# A minibinder against a dehydrogenase surface

The binder covers a patch of strands, loops and a short helical stretch on a dehydrogenase from Enterobacteriaceae. Nonpolar side chains lie there alongside charged lysines and a glutamate.

Target, possibly one domain of the enzyme: MKSILIEKPNQLAIVEREIPTPSAGEVRVKVKLAGICGSDSHIYRGHNPFAKYPRVIGHEFFGVIDAVGEGVESARVGERVAVDPVVSCGHCYPCSIGKPNVCTTLAVLGVHADGGFSEYAVVPAKKCVENS

Starting minibinder, 64 residues: QPNFKLYILEGVHKKTGKKVTVWVLAFRDSGLASYLYVDEDGNDVDEDDVNSPADEVIEEFLNQ

Folding the sequences together gives this model.
Amino acid sequence: MKSILIEKPNQLAIVEREIPTPSAGEVRVKVKLAGICGSDSHIYRGHNPFAKYPRVIGHEFFGVIDAVGEGVESARVGERVAVDPVVSCGHCYPCSIGKPNVCTTLAVLGVHADGGFSEYAVVPAKKCVENS
Amino acid sequence: QPNFKLYILEGVHKKTGKKVTVWVLAFRDSGLASYLYVDEDGNDVDEDDVNSPADEVIEEFLNQ
């Protein structure tokens, strides 16, 4: 599959990668559209101190679930979804008391983890919202 | 043919004549594209204020 990779600040490449297999609780989304935001430009220029390189950017993306991992219903394959890029760990104190918005290890797809500038993206199933 | 292509183009601000960097991410399967217009200071620019070849490159990509 093709991905748009920021290898380091000001170094962008289109790379060929293996199509990922979703792990337990994850799905694979075949990306149909990804948005571009000013924060993507900031990551490319090295102006985001939280970005980790190398990085596939893109935090606003939509697509179709084409594979599911263990514990995810196979009936979700074919769903058209929007992806919530903000991923909480689920096991820190804020998460355990139902406040995942202040997760101590909060990760954003396309910033801390690979995002939607790719033919496929693996994401937590609970971050995929069906949008018809 | 690839399903998507990223273009980084040079546009011109209609009012100031200054350089605007234009990002275009085009998707073949959906026929859709996403845009970002950024000035030299890294600030977002309204697409209505920019002259760029963005539409031409998208048409070329989708017709390949």

Every structure here is modelled, and every verdict on binding is a prediction drawn from those models, not a measurement. Each variant edits the working design, meaning the best binder so far.

## The first strand and the strand hairpin

Variant 1 changes phenylalanine 4 to leucine and tyrosine 35 to leucine. Phe4, on the binder's first strand, lies against target Lys2, Ser3, Ile4, Ser118 and Glu119; Tyr35, on its third, grazes target Ile36. How does binding shift, if at all?

Result: Predicted binding shifts sharply upward, and both edits are kept. Leu4 retains target Ile4 and Ser118, while Leu35 remains peripheral. The smaller side chain may fit better at position 4, but neither edit is tested alone.

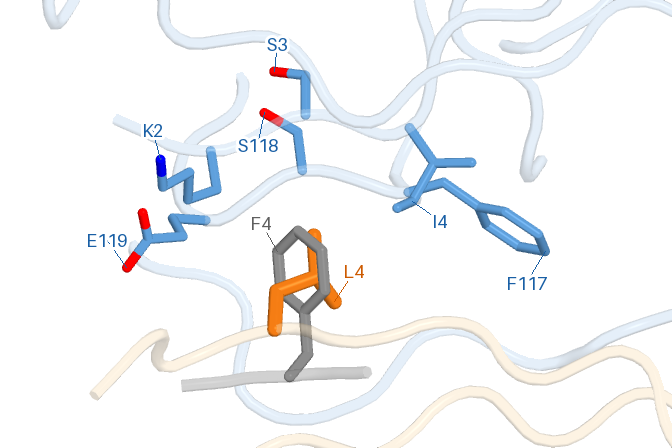
Phenylalanine 4 to leucine near target Ile4 and Ser118, with the old side chain gray, the new one orange and target residues blue. Only one of the repeated predictions is pictured each time, with dashes for its possible hydrogen bonds; the discussion ignores those that don't recur across predictions.

Variant 2 changes leucine 32 to alanine, on the third strand, where it rests against target Leu33. Does this tend to improve or spoil binding?

Result: It is predicted to spoil it, so Leu32 stays. Alanine still reaches target Leu33 but probably buries less of it.

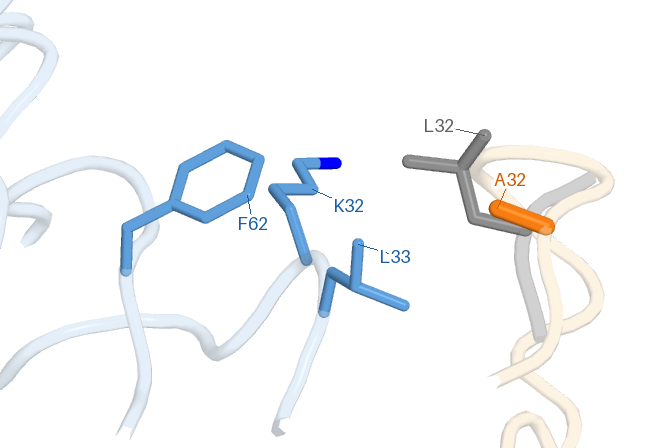
Leucine 32 to alanine beside target Lys32, Leu33 and Phe62.

Variant 3 changes phenylalanine 27 to asparagine. This second-strand ring covers target Val31, Lys32, Leu33 and Ala34. Should we expect binding to stay intact or change?

Result: Expect a large change for the worse. The binder cannot be placed reliably, plausibly because a small polar amide cannot replace a broad nonpolar ring.

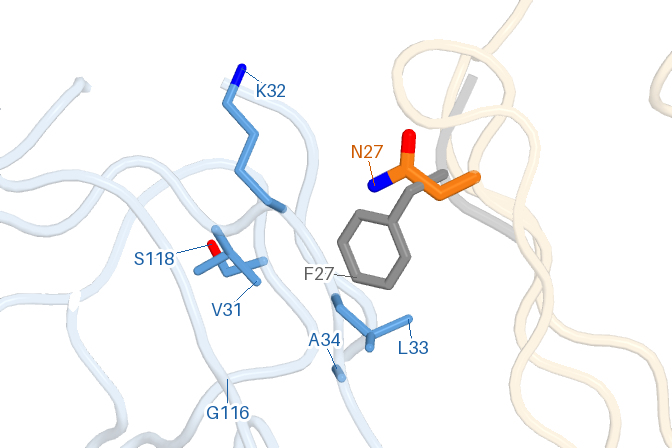
Phenylalanine 27 to asparagine beside target Val31 through Ala34.

Variant 4 changes asparagine 3 to tyrosine and phenylalanine 27 to leucine. Asn3, in the binder's opening loop, touches target Glu119, and Phe27 covers target Val31 through Ala34. Is there reason to worry about binding?

Result: Yes, it is predicted to worsen greatly, and no dependable complex emerges. Being nonpolar may not suffice at position 27, though Tyr3 could share the blame.

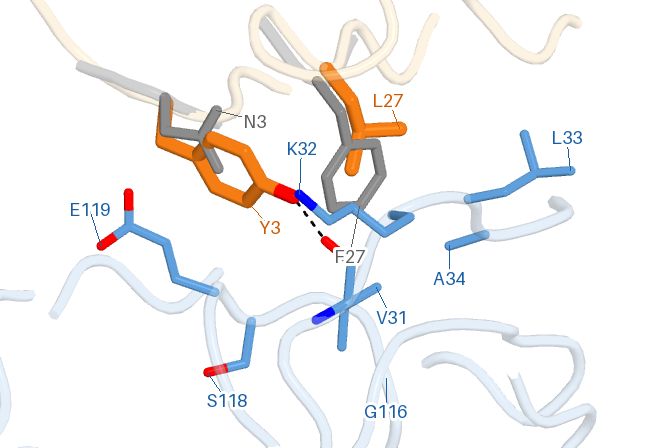
Phenylalanine 27 to leucine and asparagine 3 to tyrosine, with target Val31 through Ala34 and Glu119.

Variant 5 changes serine 30 to glutamine and leucine 32 to glutamate. Ser30, in the hairpin loop, hydrogen-bonds to the backbone of target Lys32; Leu32 meets target Leu33. Would you expect the complex to be destabilised?

Result: Yes, the modelled complex is less stable. Gln30 loses the hydrogen bond and Glu32 hardly reaches target Leu33. Binder Trp23 also loses target Ile36, and binder Asp29 its salt bridge to target Lys30, suggesting a wider loosening.

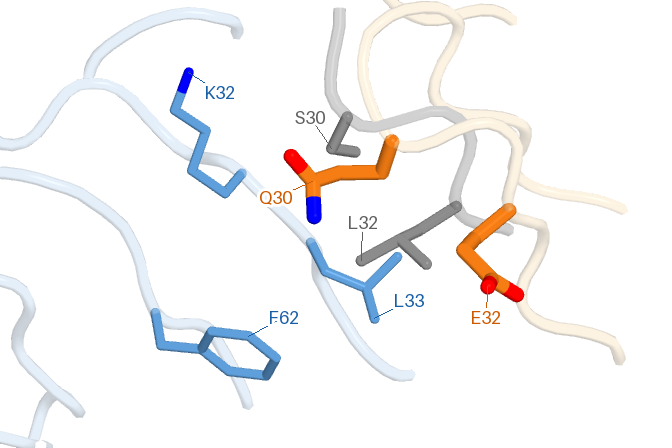
Serine 30 to glutamine and leucine 32 to glutamate beside target Lys32 and Leu33.

## The opening loop and the face of the sheet

Variant 6 changes asparagine 3 to arginine and valine 24 to glutamine. Asn3 touches target Glu119, while second-strand Val24 skims target Ile36. Which way, if any, does binding shift?

Result: It shifts steeply downward in the prediction. Yet Arg3 gains a salt bridge and hydrogen bonds with target Glu119, and Gln24 stays marginal. Repulsion between Arg3 and nearby target Lys30, or the loss of a strand-favoring valine, may outweigh the gains.

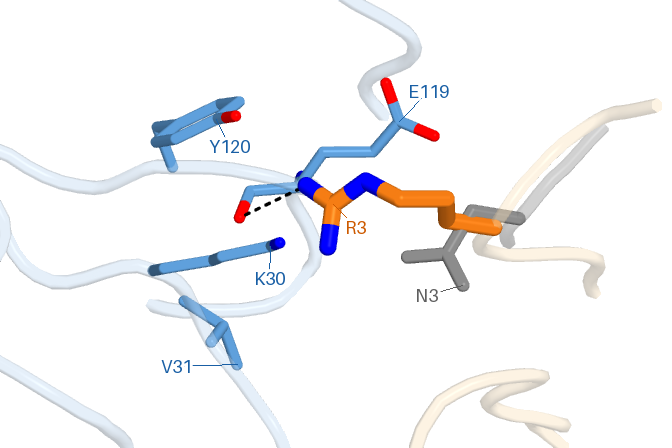
Asparagine 3 to arginine among target Lys30, Glu119 and Tyr120.

Variant 7 changes leucine 4 to lysine, phenylalanine 27 to serine and glycine 42 to threonine. Leu4 meets target Ile4 and Ser118, Phe27 covers target Val31 through Ala34, and loop residue Gly42 brushes target His42. Do these edits help or harm binding?

Result: They do severe harm to predicted binding, leaving the binder's placement uncertain. Turning two nonpolar contacts polar is a likely cause.

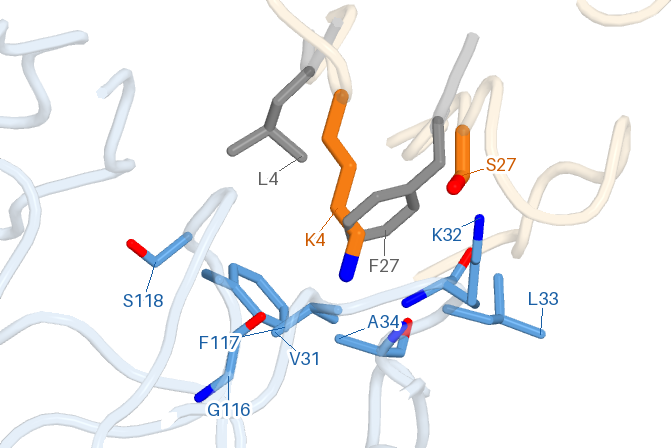
Leucine 4 to lysine and phenylalanine 27 to serine, overlaid on the earlier pose near target Val31 through Ala34 and Ser118.

Variant 8 changes tryptophan 23 to asparagine, leucine 25 to tyrosine and serine 30 to tryptophan. On the second strand, Trp23 contacts target Ile36, Ser41 and Tyr44, and Leu25 contacts target Ile36 and Phe117. Ser30 bonds to target Lys32. Is binding left intact?

Result: No, computed binding is far worse, with no trustworthy arrangement. Removing a large ring while adding bulk elsewhere probably disrupts the fit.

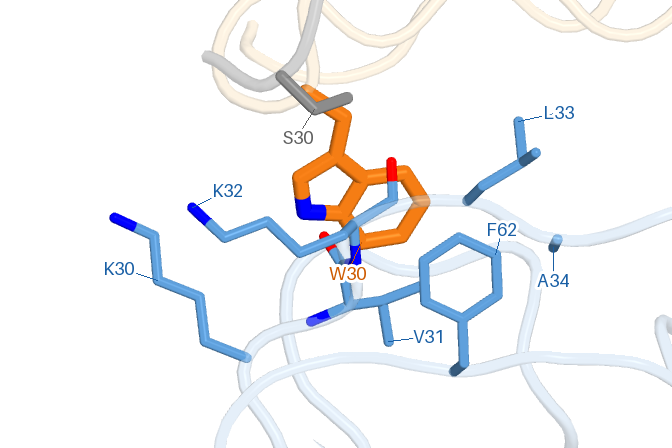
Serine 30 to tryptophan, overlaid on the earlier pose near target Lys32, Leu33 and Phe62.

Variant 9 changes asparagine 3 to glutamate, phenylalanine 27 to leucine and leucine 36 to isoleucine. Asn3 touches target Glu119, Phe27 covers target Val31 through Ala34, and third-strand Leu36 lies on target Ile36, Cys37 and Gly38. Should we be concerned?

Result: Yes, binding is predicted to fall heavily, and the binder finds no clear position. Leu27 is again a suspect, though Glu3 might also repel target Glu119.

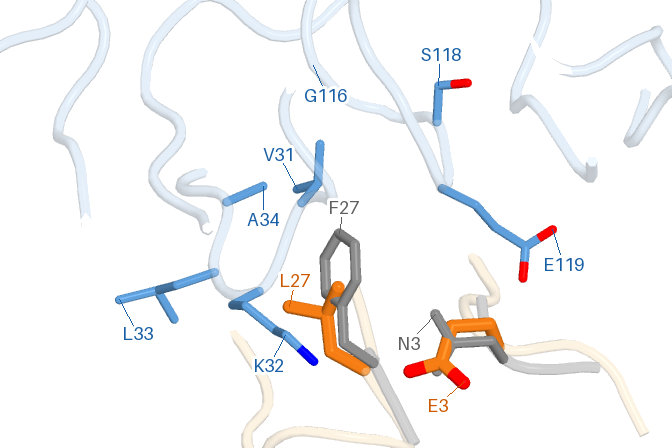
Phenylalanine 27 to leucine and asparagine 3 to glutamate, with target Val31 through Ala34 and Glu119.

Variant 10 changes leucine 4 to phenylalanine and serine 34 to phenylalanine. Leu4 meets target Ile4 and Ser118. Third-strand Ser34 hydrogen-bonds to the backbone of target Ala34 and sits against target Gly35 and Ile36. Would this destabilise the complex?

Result: Yes, severely, according to the prediction, which yields no reliable structure. Position 4 reverts to its starting residue, while a ring at 34 cannot make serine's bond and may crowd the target.

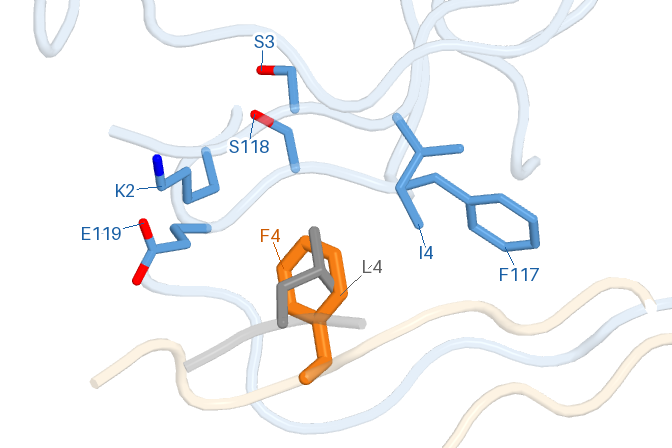
Leucine 4 to phenylalanine near target Lys2, Ile4 and Ser118.

Variant 11 changes leucine 6 to valine and leucine 36 to valine. First-strand Leu6 touches target Ile4 and Leu12; Leu36 touches target Ile36 through Gly38. Does binding shift?

Result: Predicted binding shifts far downward, without a settled placement. Valine suits strands but may be too short at one or both sites.

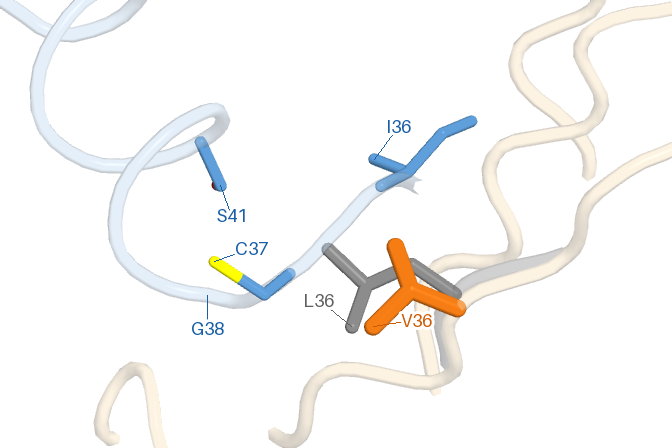
Leucine 36 to valine beside target Ile36, Cys37 and Gly38.

## The second and third strands

Variant 12 changes leucine 25 to lysine, serine 34 to methionine and leucine 35 to histidine. Leu25 rests on target Ile36 and Phe117, Ser34 bonds to target Ala34, and Leu35 grazes target Ile36. Is binding improved or spoiled?

Result: It is badly spoiled in the model, and the contacts are too uncertain to read. Burying a charge and removing serine's hydroxyl could both contribute.

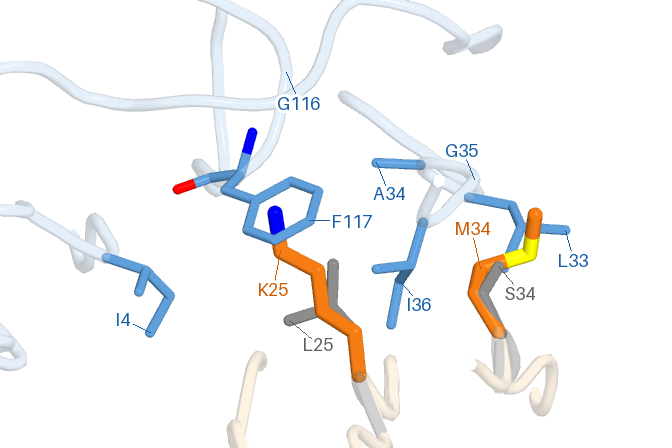
Serine 34 to methionine and leucine 25 to lysine, overlaid on the earlier pose near target Ala34, Ile36 and Phe117.

Variant 13 changes phenylalanine 27 to methionine, over target Val31 through Ala34. Should we expect binding to change?

Result: Yes, expect it to be much worse. Met27 keeps target Val31, Lys32 and Leu33 but loses Ala34, and contacts gained elsewhere do not compensate. The ring's breadth and rigidity seem to matter, consistent with the other replacements here.

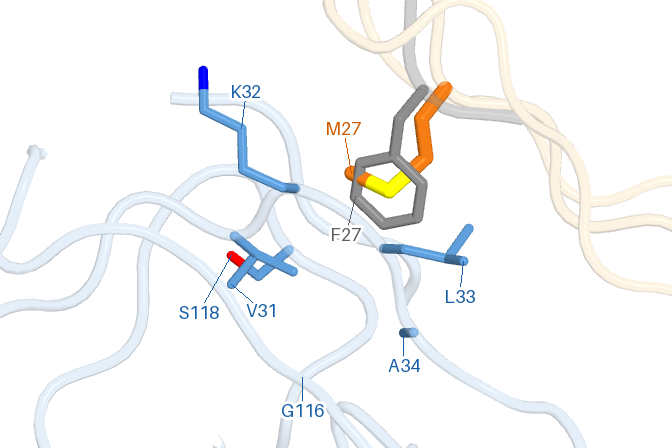
Phenylalanine 27 to methionine beside target Val31 through Ala34.

Variant 14 changes leucine 25 to lysine and leucine 35 to tyrosine. Leu25 contacts target Ile36 and Phe117; Leu35 only skims target Ile36. Need we worry about binding?

Result: Yes, it is predicted to drop steeply, with no convincing complex. Lysine against nonpolar residues is the likelier cause, although the return of Tyr35 cannot be excluded.

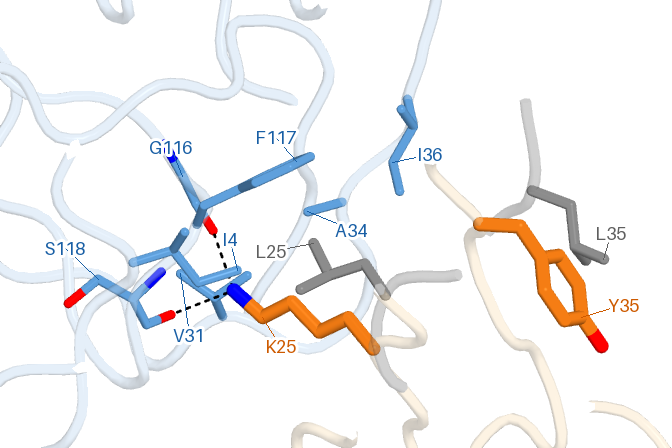
Leucine 25 to lysine and leucine 35 to tyrosine near target Ile36 and Phe117.

## The rim and centre of the interface

Variant 15 changes aspartate 29 to glutamate, glycine 31 to arginine and glutamate 56 to lysine. Loop residue Asp29 forms a salt bridge with target Lys30. Third-strand Gly31 and helical Glu56 have no lasting target contact. Would you expect a less stable complex?

Result: No, it is predicted to be stabilised, and all three edits join the working design. Glu29 keeps the salt bridge and the other two still lack steady contacts, so the contacts do not explain the gain.

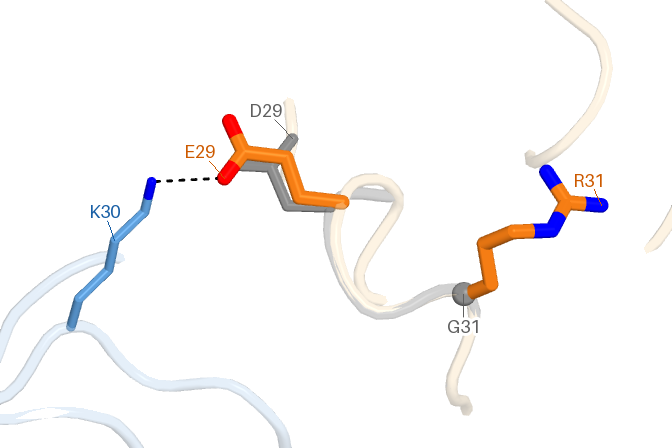
Aspartate 29 to glutamate and glycine 31 to arginine, with target Lys30.

Variant 16 changes isoleucine 8 to leucine, on the first strand against target Tyr44. How, if at all, does binding move?

Result: Predicted binding moves upward, and the edit is kept. Leu8 still meets target Tyr44, while binder Leu4 takes over from Asn3 in packing against target Glu119. Leucine's different branching may suit the tyrosine ring better.

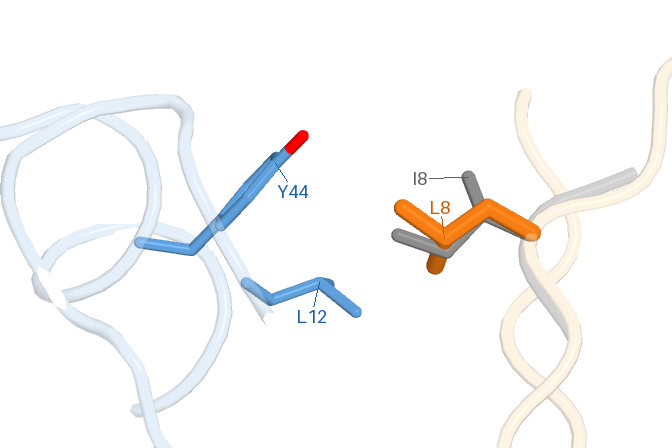
Isoleucine 8 to leucine near target Leu12 and Tyr44.

Variant 17 changes serine 34 to leucine. The serine bonds to the backbone of target Ala34 and nestles against target Gly35 and Ile36. Does this tend to improve or spoil binding?

Result: It is predicted to spoil it badly. Leu34 loses those contacts and touches target Leu33 instead, and contacts around the binder's first strand rearrange. The site probably needs a small hydrogen-bonding side chain, which also fits the phenylalanine and methionine variants.

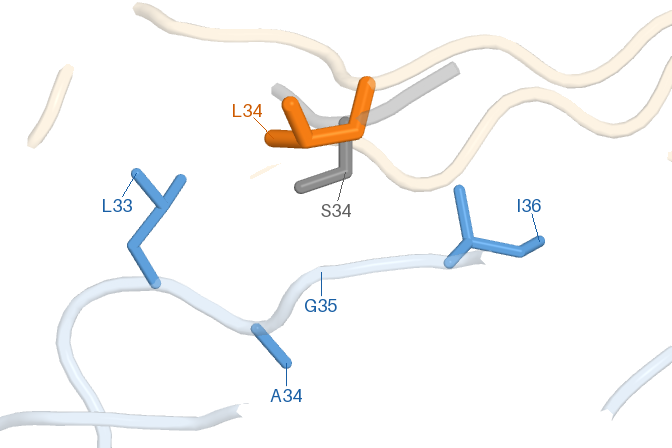
Serine 34 to leucine beside target Leu33 through Ile36.

## What this target wants

The best design is variant 16, which also carries the edits of variants 1 and 15 and is predicted to bind far better than the start.

Final sequence: QPNLKLYLLEGVHKKTGKKVTVWVLAFRESRLASLLYVDEDGNDVDEDDVNSPADKVIEEFLNQ

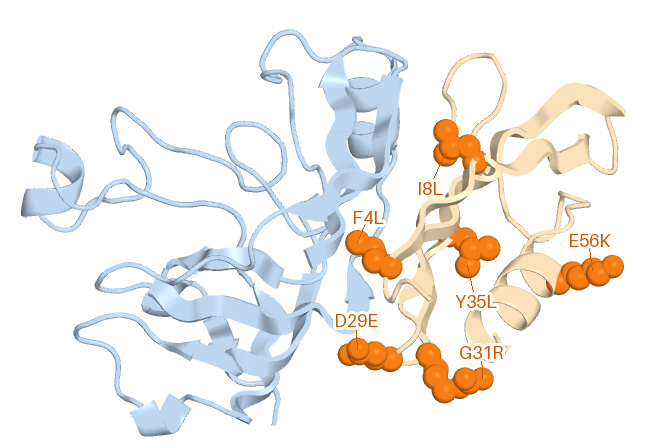
The final complex, with the target pale blue, the binder pale orange and side chains that differ from the start as orange spheres.

The predictions favor a largely nonpolar sheet face. Single edits give the clearest evidence: phenylalanine at binder position 27 over target Val31 through Ala34, serine at 34 for the backbone of target Ala34, leucine at 32 against target Leu33, and leucine at 8 against target Tyr44.

Combined edits give less direct support to binder Leu4 and Leu6 near target Ile4, and to binder Trp23, Leu25 and Leu36 around target Ile36. At the rim, the favored design keeps Ser30 bonded to the target backbone and an acidic residue at 29 facing target Lys30.

The predictions argue against replacing the ring at 27, enlarging 34, shortening the contacting leucines or setting charges against nonpolar patches. Extra contacts alone do not ensure better predicted binding.